Student: The target is the ribonuclease P protein component from Flavobacteriales, possibly a single domain of it: MTQKKFTYPTSDKLKSKKRIGQLFAEGKAVKSFPLRLIYIPINEEENVHRNFGVSVSKRNFRKAVHRNRVKRLMRECYRLNQHLLETPTNKGYALMMIYQNNELPEFNALMKATQKLLQKFQIAVSENPIPS
The binder is a nanobody, numbered straight along its chain rather than by an antibody scheme: QVQLVESGGGLVQPGGSLRLSCAASGITFDFYTVGWYRQAPGKQRELVARSISDVITRYADSVKGRFTISRDNDKSTVYLQMNSLKPEDTAVYYCNIKVPDIRRLRLIDSWGQGTQVTVSS

Computed backbone of the complex, before any changes:
Amino acid sequence: MTQKKFTYPTSDKLKSKKRIGQLFAEGKAVKSFPLRLIYIPINEEENVHRNFGVSVSKRNFRKAVHRNRVKRLMRECYRLNQHLLETPTNKGYALMMIYQNNELPEFNALMKATQKLLQKFQIAVSENPIPS
Amino acid sequence: QVQLVESGGGLVQPGGSLRLSCAASGITFDFYTVGWYRQAPGKQRELVARSISDVITRYADSVKGRFTISRDNDKSTVYLQMNSLKPEDTAVYYCNIKVPDIRRLRLIDSWGQGTQVTVSS
């Protein structure tokens, strides 16, 4: 049996310019203010279950130190809540989480927004969600 | 801190039914993974049923079609309806919740004390 499962214990960082371009051109989105999540399926021939990246625009934060601070918080919120995700083992996704505000986030609020965002993503990609 | 209290266990004949409850203190289940596990004598603790973020359920193959996990978010309570019980379902049943600890930036597993289910043949 040479077939590999697409389940990995941790997500790799989203670094490919090609993958990022595909996300913005073809990706679907879910929103939970101040966050937006863009996603696209990963080809099952790749050895990646999930690619995750964050984006904070220079338009919203001119100083790189502020952008990096927000990005770090976003990555922590994803890490603490990725247990809310369960996708079929033969499907992976590239994910870009985008911060859509010009004020530094309050961490508890960012946590709640992340939880709701991931719930919406899970609903959007699930074949058989729980009724009701 | 989250505290979990299981109830509803007991002795039942094969083919019978039980409904387990897990009450959580001061927390909603909307954005948490909650579940039921069991441990029979001499065996490892195993997953029985899991409810993820009020969106997805998972069941062990041995209980599919017989057990149903549900939750009442208003009462912060998780249920396990167990039908068509078999002697091999005899175990201590535990409730579990995975809870973010924002101050320590980690995920914490919280467990109840367990409730005994005995299916007597």
């Amino acid at each position: 049996m040479t077939q590999k499962k697409f389940t990995y214990p941790t997500s790799d960082k989203l670094k490919s310019k090609k993958r990022i371009g595909q996300l913005f051109a073809e990706g679907k989105a879910v929103k939970s203010f101040p966050l937006r999540l863009i996603y696209i399926p990963i080809n099952e021939e790749e050895n990646v279950h999930r690619n995750f990246g964050v984006s904070v625009s220079k338009r919203n934060f001119r100083k790189a130190v502020h952008r990096n601070r927000v990005k770090r918080l976003m990555r922590e919120c994803y890490r603490l809540n990725q247990h809310l995700l369960e996708t079929p083992t033969n499907k992976g996704y590239a994910l870009m989480m985008i911060y859509q505000n010009n004020e530094l986030p309050e961490f508890n609020a960012l946590m709640k927004a992340t939880q709701k965002l991931l719930q919406k993503f899970q609903i959007a990609v699930s074949e058989n969600p729980i009724p009701s | 801190q989250v505290q979990l209290v299981e109830s509803g266990g007991g002795l039942v004949q094969p083919g019978g039914s039980l409904r387990l409850s897990c009450a959580a203190s001061g927390i909603t289940f909307d954005f948490y993974t909650v579940g039921w596990y069991r441990q029979a004598p001499g065996k490892q603790r195993e997953l029985v049923a899991r409810s993820i973020s009020d969106v997805i359920t998972r069941y062990a193959d041995s209980v599919k079609g017989r057990f149903t996990i549900s939750r009442d978010n208003d009462k912060s309570t998780v249920y396990l309806q167990m039908n068509s019980l078999k002697p091999e379902d005899t175990a201590v049943y535990y409730c579990n919740i995975k809870v973010p600890d924002i101050r320590r930036l980690r995920l914490i597993d919280s467990w109840g004390q367990g409730t005994q289910v005995t299916v007597s043949s």
How does this starting design sit?

Tutor: It lies mainly on the target's helices. From the binder's CDR1, Phe31 covers target Gln115, Lys116 and Gln119, and Thr33 hydrogen-bonds to His83. In CDR2, Ile52 rests on Leu84 and Glu86, Ser53 offers a backbone hydrogen bond to Gln119, Val55 meets Gln119 and Ile123, and Arg58 forms a salt bridge with Glu86. In CDR3, Pro100 and Ile102 reach Met111, Leu105 touches Phe107 and Leu107 touches His83. Poses and verdicts alike are computed, not measured: every statement about binding is a prediction based on how good the modelled interface looks.

Student: The first step pairs I56R in CDR2 with L105I in CDR3. Do they render the binder less effective?

Tutor: Yes, much less effective, by prediction. Ile56 only grazes the target near Glu86 and Gln122, while Leu105 lies on Phe107 and hydrogen-bonds to Arg79 through its backbone. With both mutations, the model finds no dependable placement, so there are no new contacts to explain the loss or to divide the blame. The parent stays.

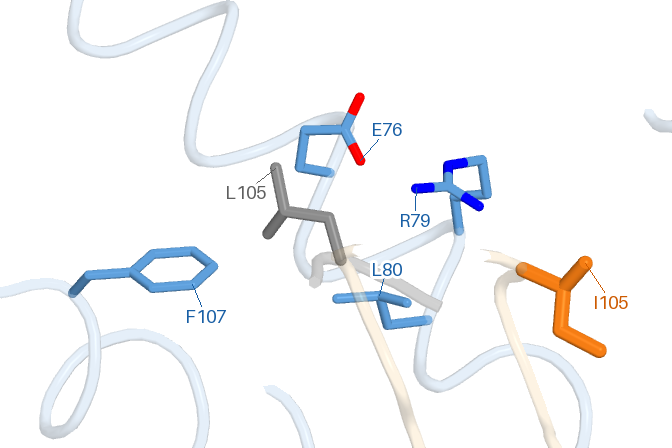
L105I laid onto the earlier design's pose, near target Glu76, Arg79, Leu80 and Phe107, with the old side chain gray, the new one orange and the target blue. Throughout, dashed lines are the polar contacts of just the one model drawn; the discussion ignores those that don't recur across predictions.

Student: Next, S53Q and I56E, both in CDR2. Tighter or looser binding?

Tutor: Looser, and by a wide margin in the prediction. Ser53 is small and gives Gln119 a backbone hydrogen bond; Gln is bulkier. Glu56 would put a negative charge in the neighborhood of target Glu86, which plausibly hurts. The pose is again unreliable, so neither mutation can be singled out, and the parent is unchanged.

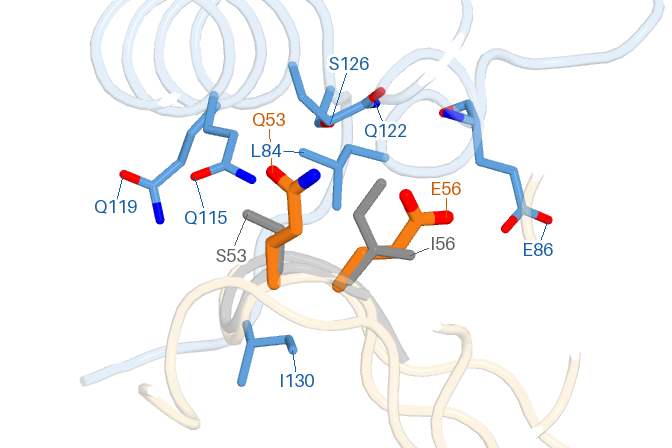
S53Q and I56E laid onto the earlier design's pose, near target Leu84, Glu86, Gln115, Gln119, Gln122, Ser126 and Ile130.

Student: I'm tempted to drop F31Y with L105R from the panel. Would that mean missing a better binder?

Tutor: Yes, keep the pair; it is predicted to bind better. Tyr31 holds the same three residues as Phe31 did: Gln115, Lys116 and Gln119. Arg105 keeps the backbone hydrogen bond to Arg79 and adds a salt bridge with Glu76, although it also brings like charge close to Arg79, and Thr33 loses its bond to His83. The new salt bridge is a reasonable guess at the source of the gain, but the mutations were not tested apart. Both go into the new parent.

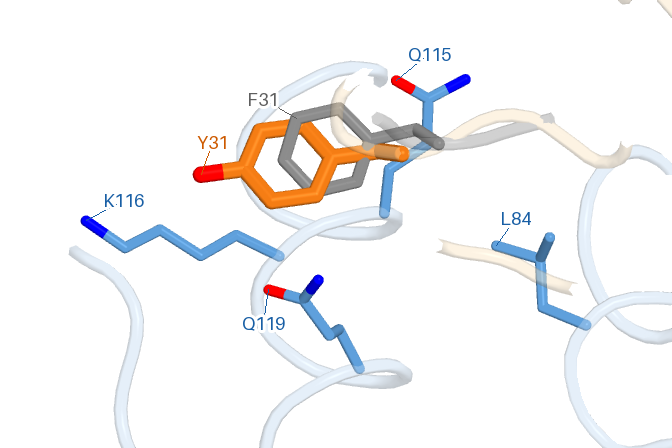
F31Y near target Leu84, Gln115, Lys116 and Gln119.

Student: What would you expect if Y32R and S53D were applied to that parent?

Tutor: Expect much weaker binding, according to the prediction. Tyr32 just brushes Gln115, and Ser53 still supplies its backbone bond to Gln119. Together the mutations introduce two charges, and the modelled pose becomes untrustworthy. Charge may suit these spots poorly, but the contacts cannot confirm it. The parent stands.

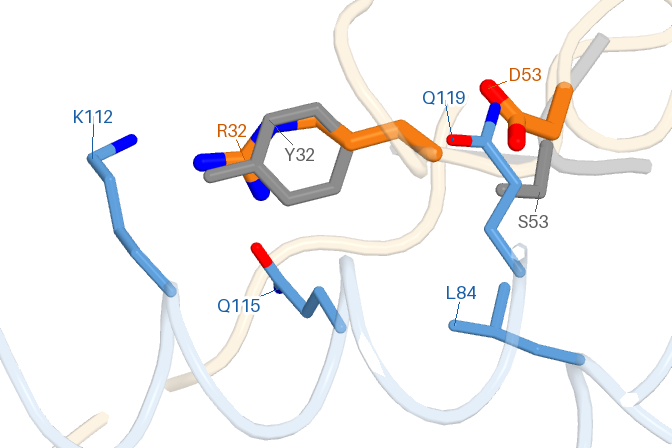
S53D and Y32R laid onto the earlier design's pose, near target Leu84, Lys112, Gln115 and Gln119.

Student: Is binding enhanced by V55L, on its own this time?

Tutor: No, it is strongly diminished in the prediction. Val55 nestles against Gln119, Gln122 and Ile123. Leu is just as greasy but larger, so the likely inference is that size, not polarity, is the trouble. The model no longer places the binder dependably, and Val55 remains in the parent.

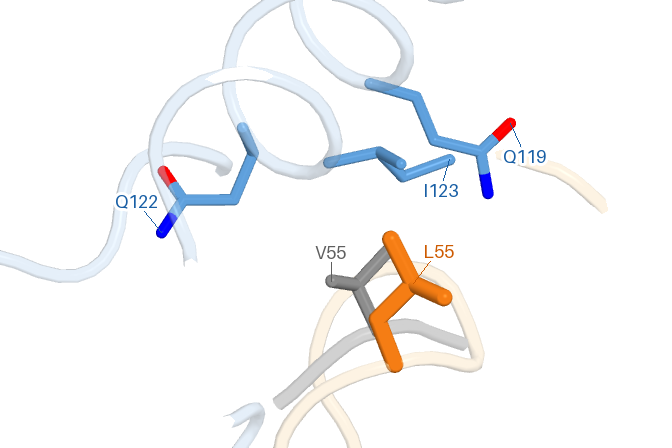
V55L near target Gln119, Gln122 and Ile123.

Student: Now Y31I with I56V. Do they make the binder less effective?

Tutor: Yes, far less effective, as modelled. Tyr31 spans Gln115, Lys116 and Gln119, whereas Ile31 keeps only Gln115. Val56 still touches Gln122, as Ile56 did. The loss of the broad aromatic ring is therefore the likelier cause, though the pair was tried only together. The parent is kept.

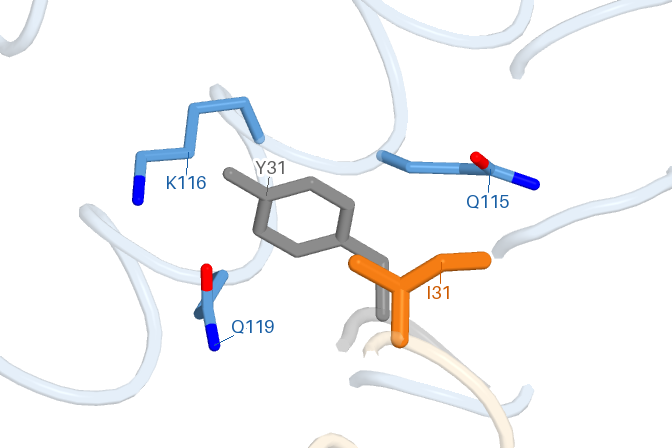
Y31I near target Gln115, Lys116 and Gln119.

Student: Tighter or looser after R50G and K98R?

Tutor: Looser, the model predicts, though less drastically than in the previous step. Arg50 has a salt bridge with Glu86, and Gly, with no side chain, cannot replace it. Arg98 does gain a hydrogen bond to target Gln3, where Lys98 had only a faint touch on His83. Losing the charge pair probably outweighs that gain. Neither mutation is carried forward.

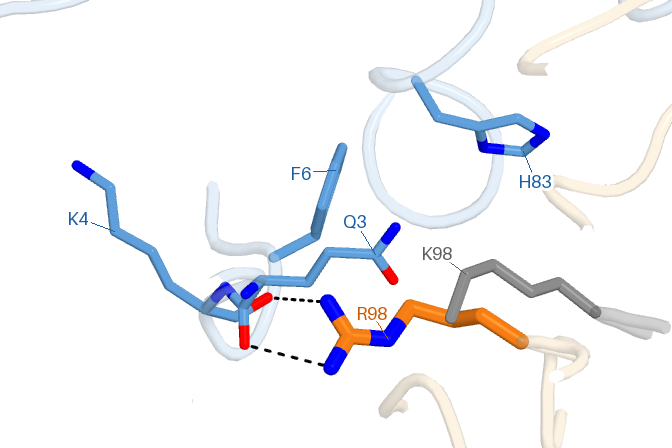
K98R near target Gln3, Lys4, Phe6 and His83.

Student: I'm tempted to drop L107R. Would I miss a better binder?

Tutor: No, drop it; predicted binding declines sharply. Leu107 rests on His83 in the parent. Arg swaps a hydrophobic side chain for a long, charged one, which probably doesn't suit that contact, and no dependable pose results. Leu107 stays.

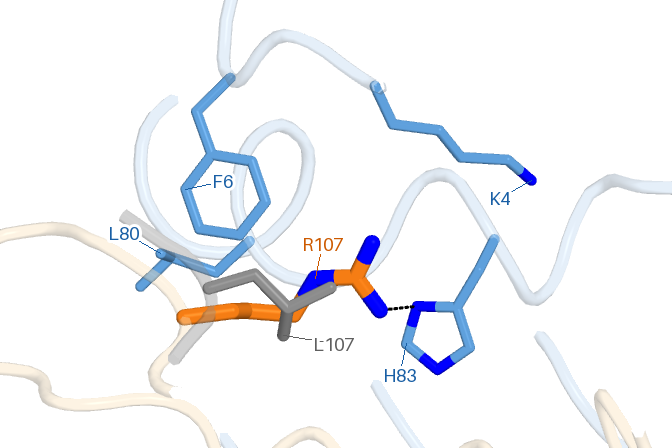
L107R near target Lys4, Phe6, Leu80 and His83.

Student: What would you expect from V99S plus P100A, neighbors in CDR3?

Tutor: Expect stronger binding, on the model's reckoning. Val99 had no lasting contact, and Ser99 only skims His83. Pro100 sat on Met111, while Ala100 sits on Leu80. Elsewhere, Thr33 now hydrogen-bonds to His83, both side chain and backbone, and Tyr31 reaches Leu84. There is a cost: Arg105 loses its bonds to Glu76 and Arg79. Perhaps the smaller residues let the loop resettle, but the contacts are mixed and the pair is not separated. Both mutations join the parent.

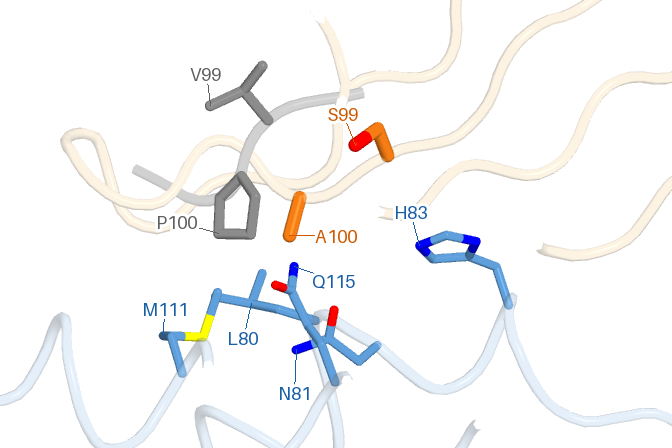
P100A and V99S near target Leu80, Asn81, His83, Met111 and Gln115.

Student: Is binding enhanced by T33L?

Tutor: No, it is greatly diminished, by prediction. Thr33 gives up both hydrogen bonds to His83, and Leu33 leans on Glu86 instead. Arg50 picks up a salt bridge with Glu86, but Arg58 loses its own. A greasy side chain cannot make Thr's hydrogen bonds, which likely matters here. The parent keeps Thr33.

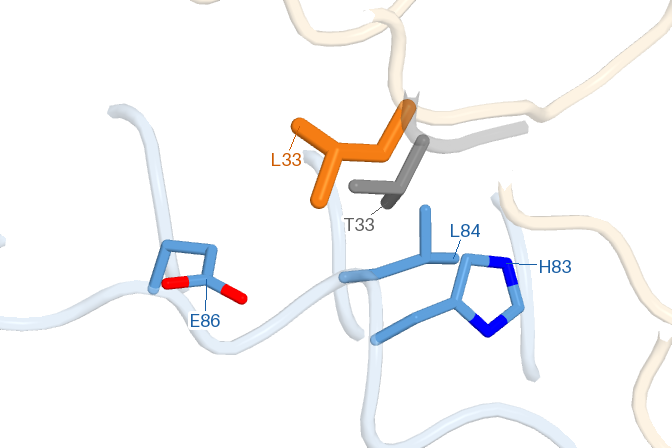
T33L near target His83, Leu84 and Glu86.

Student: Y31F and Y32F remove two hydroxyls. Does that make the binder less effective?

Tutor: No; it is predicted to be about equally effective. Phe31 covers the same Leu84, Gln115, Lys116 and Gln119, and Phe32 lightly touches His83 and Leu84, just as Tyr32 does. The rings seem to matter more than the hydroxyls. With no clear gain, the parent is retained.

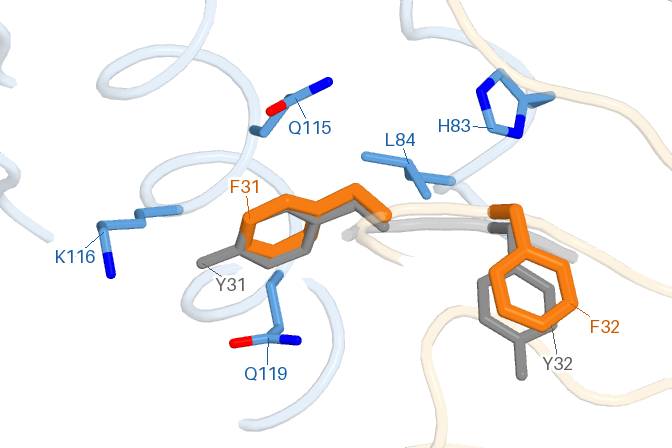
Y31F and Y32F near target His83, Leu84, Gln115, Lys116 and Gln119.

Student: Tighter or looser after R58D with R105K?

Tutor: Looser, very much so in the prediction. Arg58 pairs with Glu86, and Asp would set negative against negative. Lys105 at least keeps the positive charge of Arg105, which rests on Phe107. The charge reversal at 58 is the natural suspect, but the pose is unreliable and the mutations came together. The parent holds.

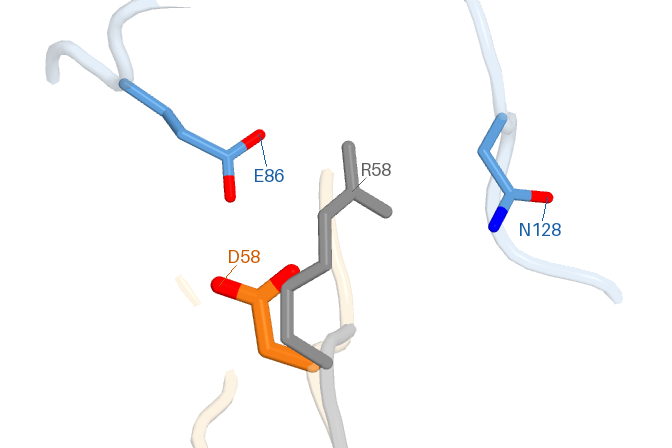
R58D laid onto the earlier design's pose, near target Glu86 and Asn128.

Student: Should Y31K and S53P be dropped, or would that miss a better binder?

Tutor: Drop them; binding is predicted to fall steeply. Tyr31 lies across a patch that includes Lys116, so Lys31 trades an aromatic ring for a like charge. Ser53 hydrogen-bonds to Gln119 through both backbone and side chain, and Pro has neither donor to offer. Either change could hurt, and no dependable pose shows which does. Neither is kept.

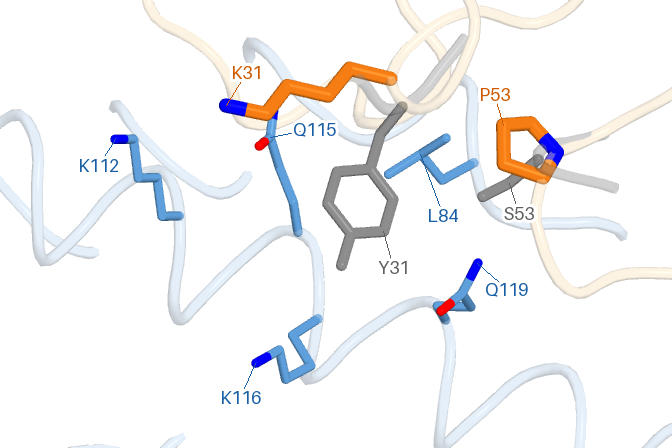
Y31K and S53P laid onto the earlier design's pose, near target Leu84, Lys112, Gln115, Lys116 and Gln119.

Student: What would you expect from I102V?

Tutor: Expect roughly unchanged binding, as computed. Ile102 touches Asn108, Met111 and Lys112; Val102 keeps the first two and lets go of Lys112. Val is slightly smaller but still hydrophobic, which probably explains the tolerance. The parent keeps Ile102.

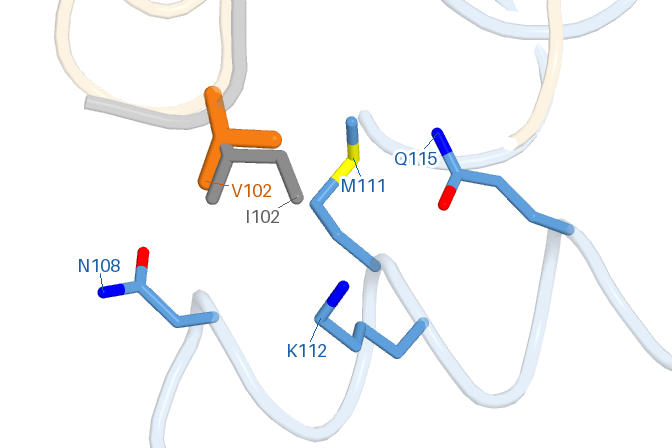
I102V near target Asn108, Met111, Lys112 and Gln115.

Student: Is binding enhanced by Y32I?

Tutor: Yes, enhanced, the model predicts. Yet Ile32 makes the same light contacts with His83 and Leu84 as Tyr32, and Ile102 even loses Lys112. The contacts don't explain the gain. Y32I is carried forward.

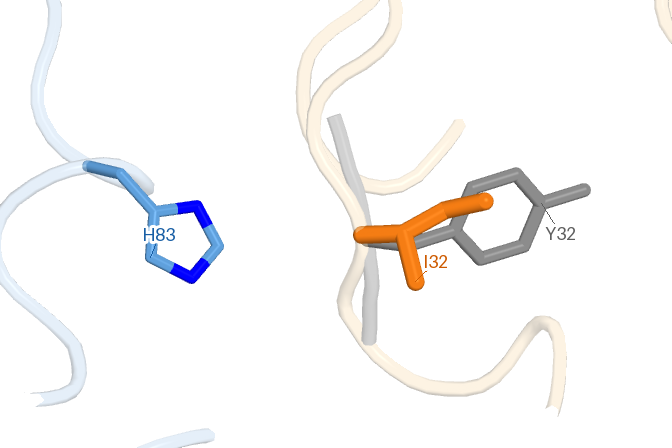
Y32I near target His83.

Student: So which design finishes as the best?

Tutor: This last one, which carries F31Y, L105R, V99S, P100A and Y32I and is predicted to bind far better than the start: QVQLVESGGGLVQPGGSLRLSCAASGITFDYITVGWYRQAPGKQRELVARSISDVITRYADSVKGRFTISRDNDKSTVYLQMNSLKPEDTAVYYCNIKSADIRRRRLIDSWGQGTQVTVSS

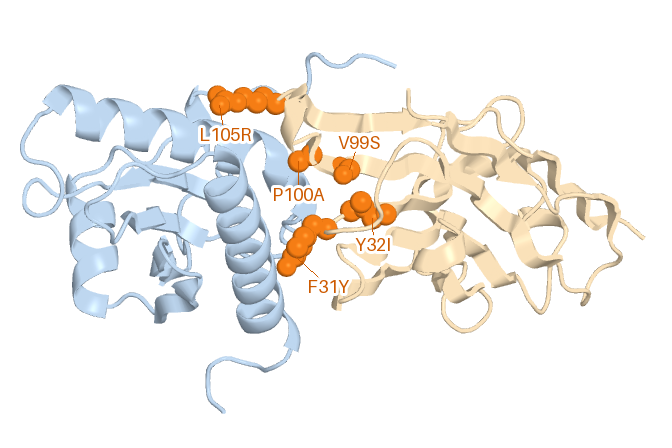
The whole final complex, target pale blue and binder pale orange, with the side chains that differ from the start as orange spheres.

Student: What does this target want from a binder?

Tutor: The predictions favor a flat aromatic at 31, Tyr or Phe, across Leu84, Gln115, Lys116 and Gln119; Ile and Lys there both appeared in failing pairs. They favor Thr33 for its hydrogen bonds to His83, and Val55, where even Leu seems too big. Position 102 wants a medium hydrophobic, Ile or Val, against Asn108 and Met111. Arg58 answers Glu86, so avoid negative charge there. Leu107 should not become Arg. Ser53 is best left alone: Gln, Asp and Pro all failed, though always with a partner mutation. Small residues at 99 and 100, and Arg at 105, came in with gains, but their separate shares are unknown. At 32, Ile is favored for reasons the contacts don't reveal. Whether any of these designs truly binds is still an open question.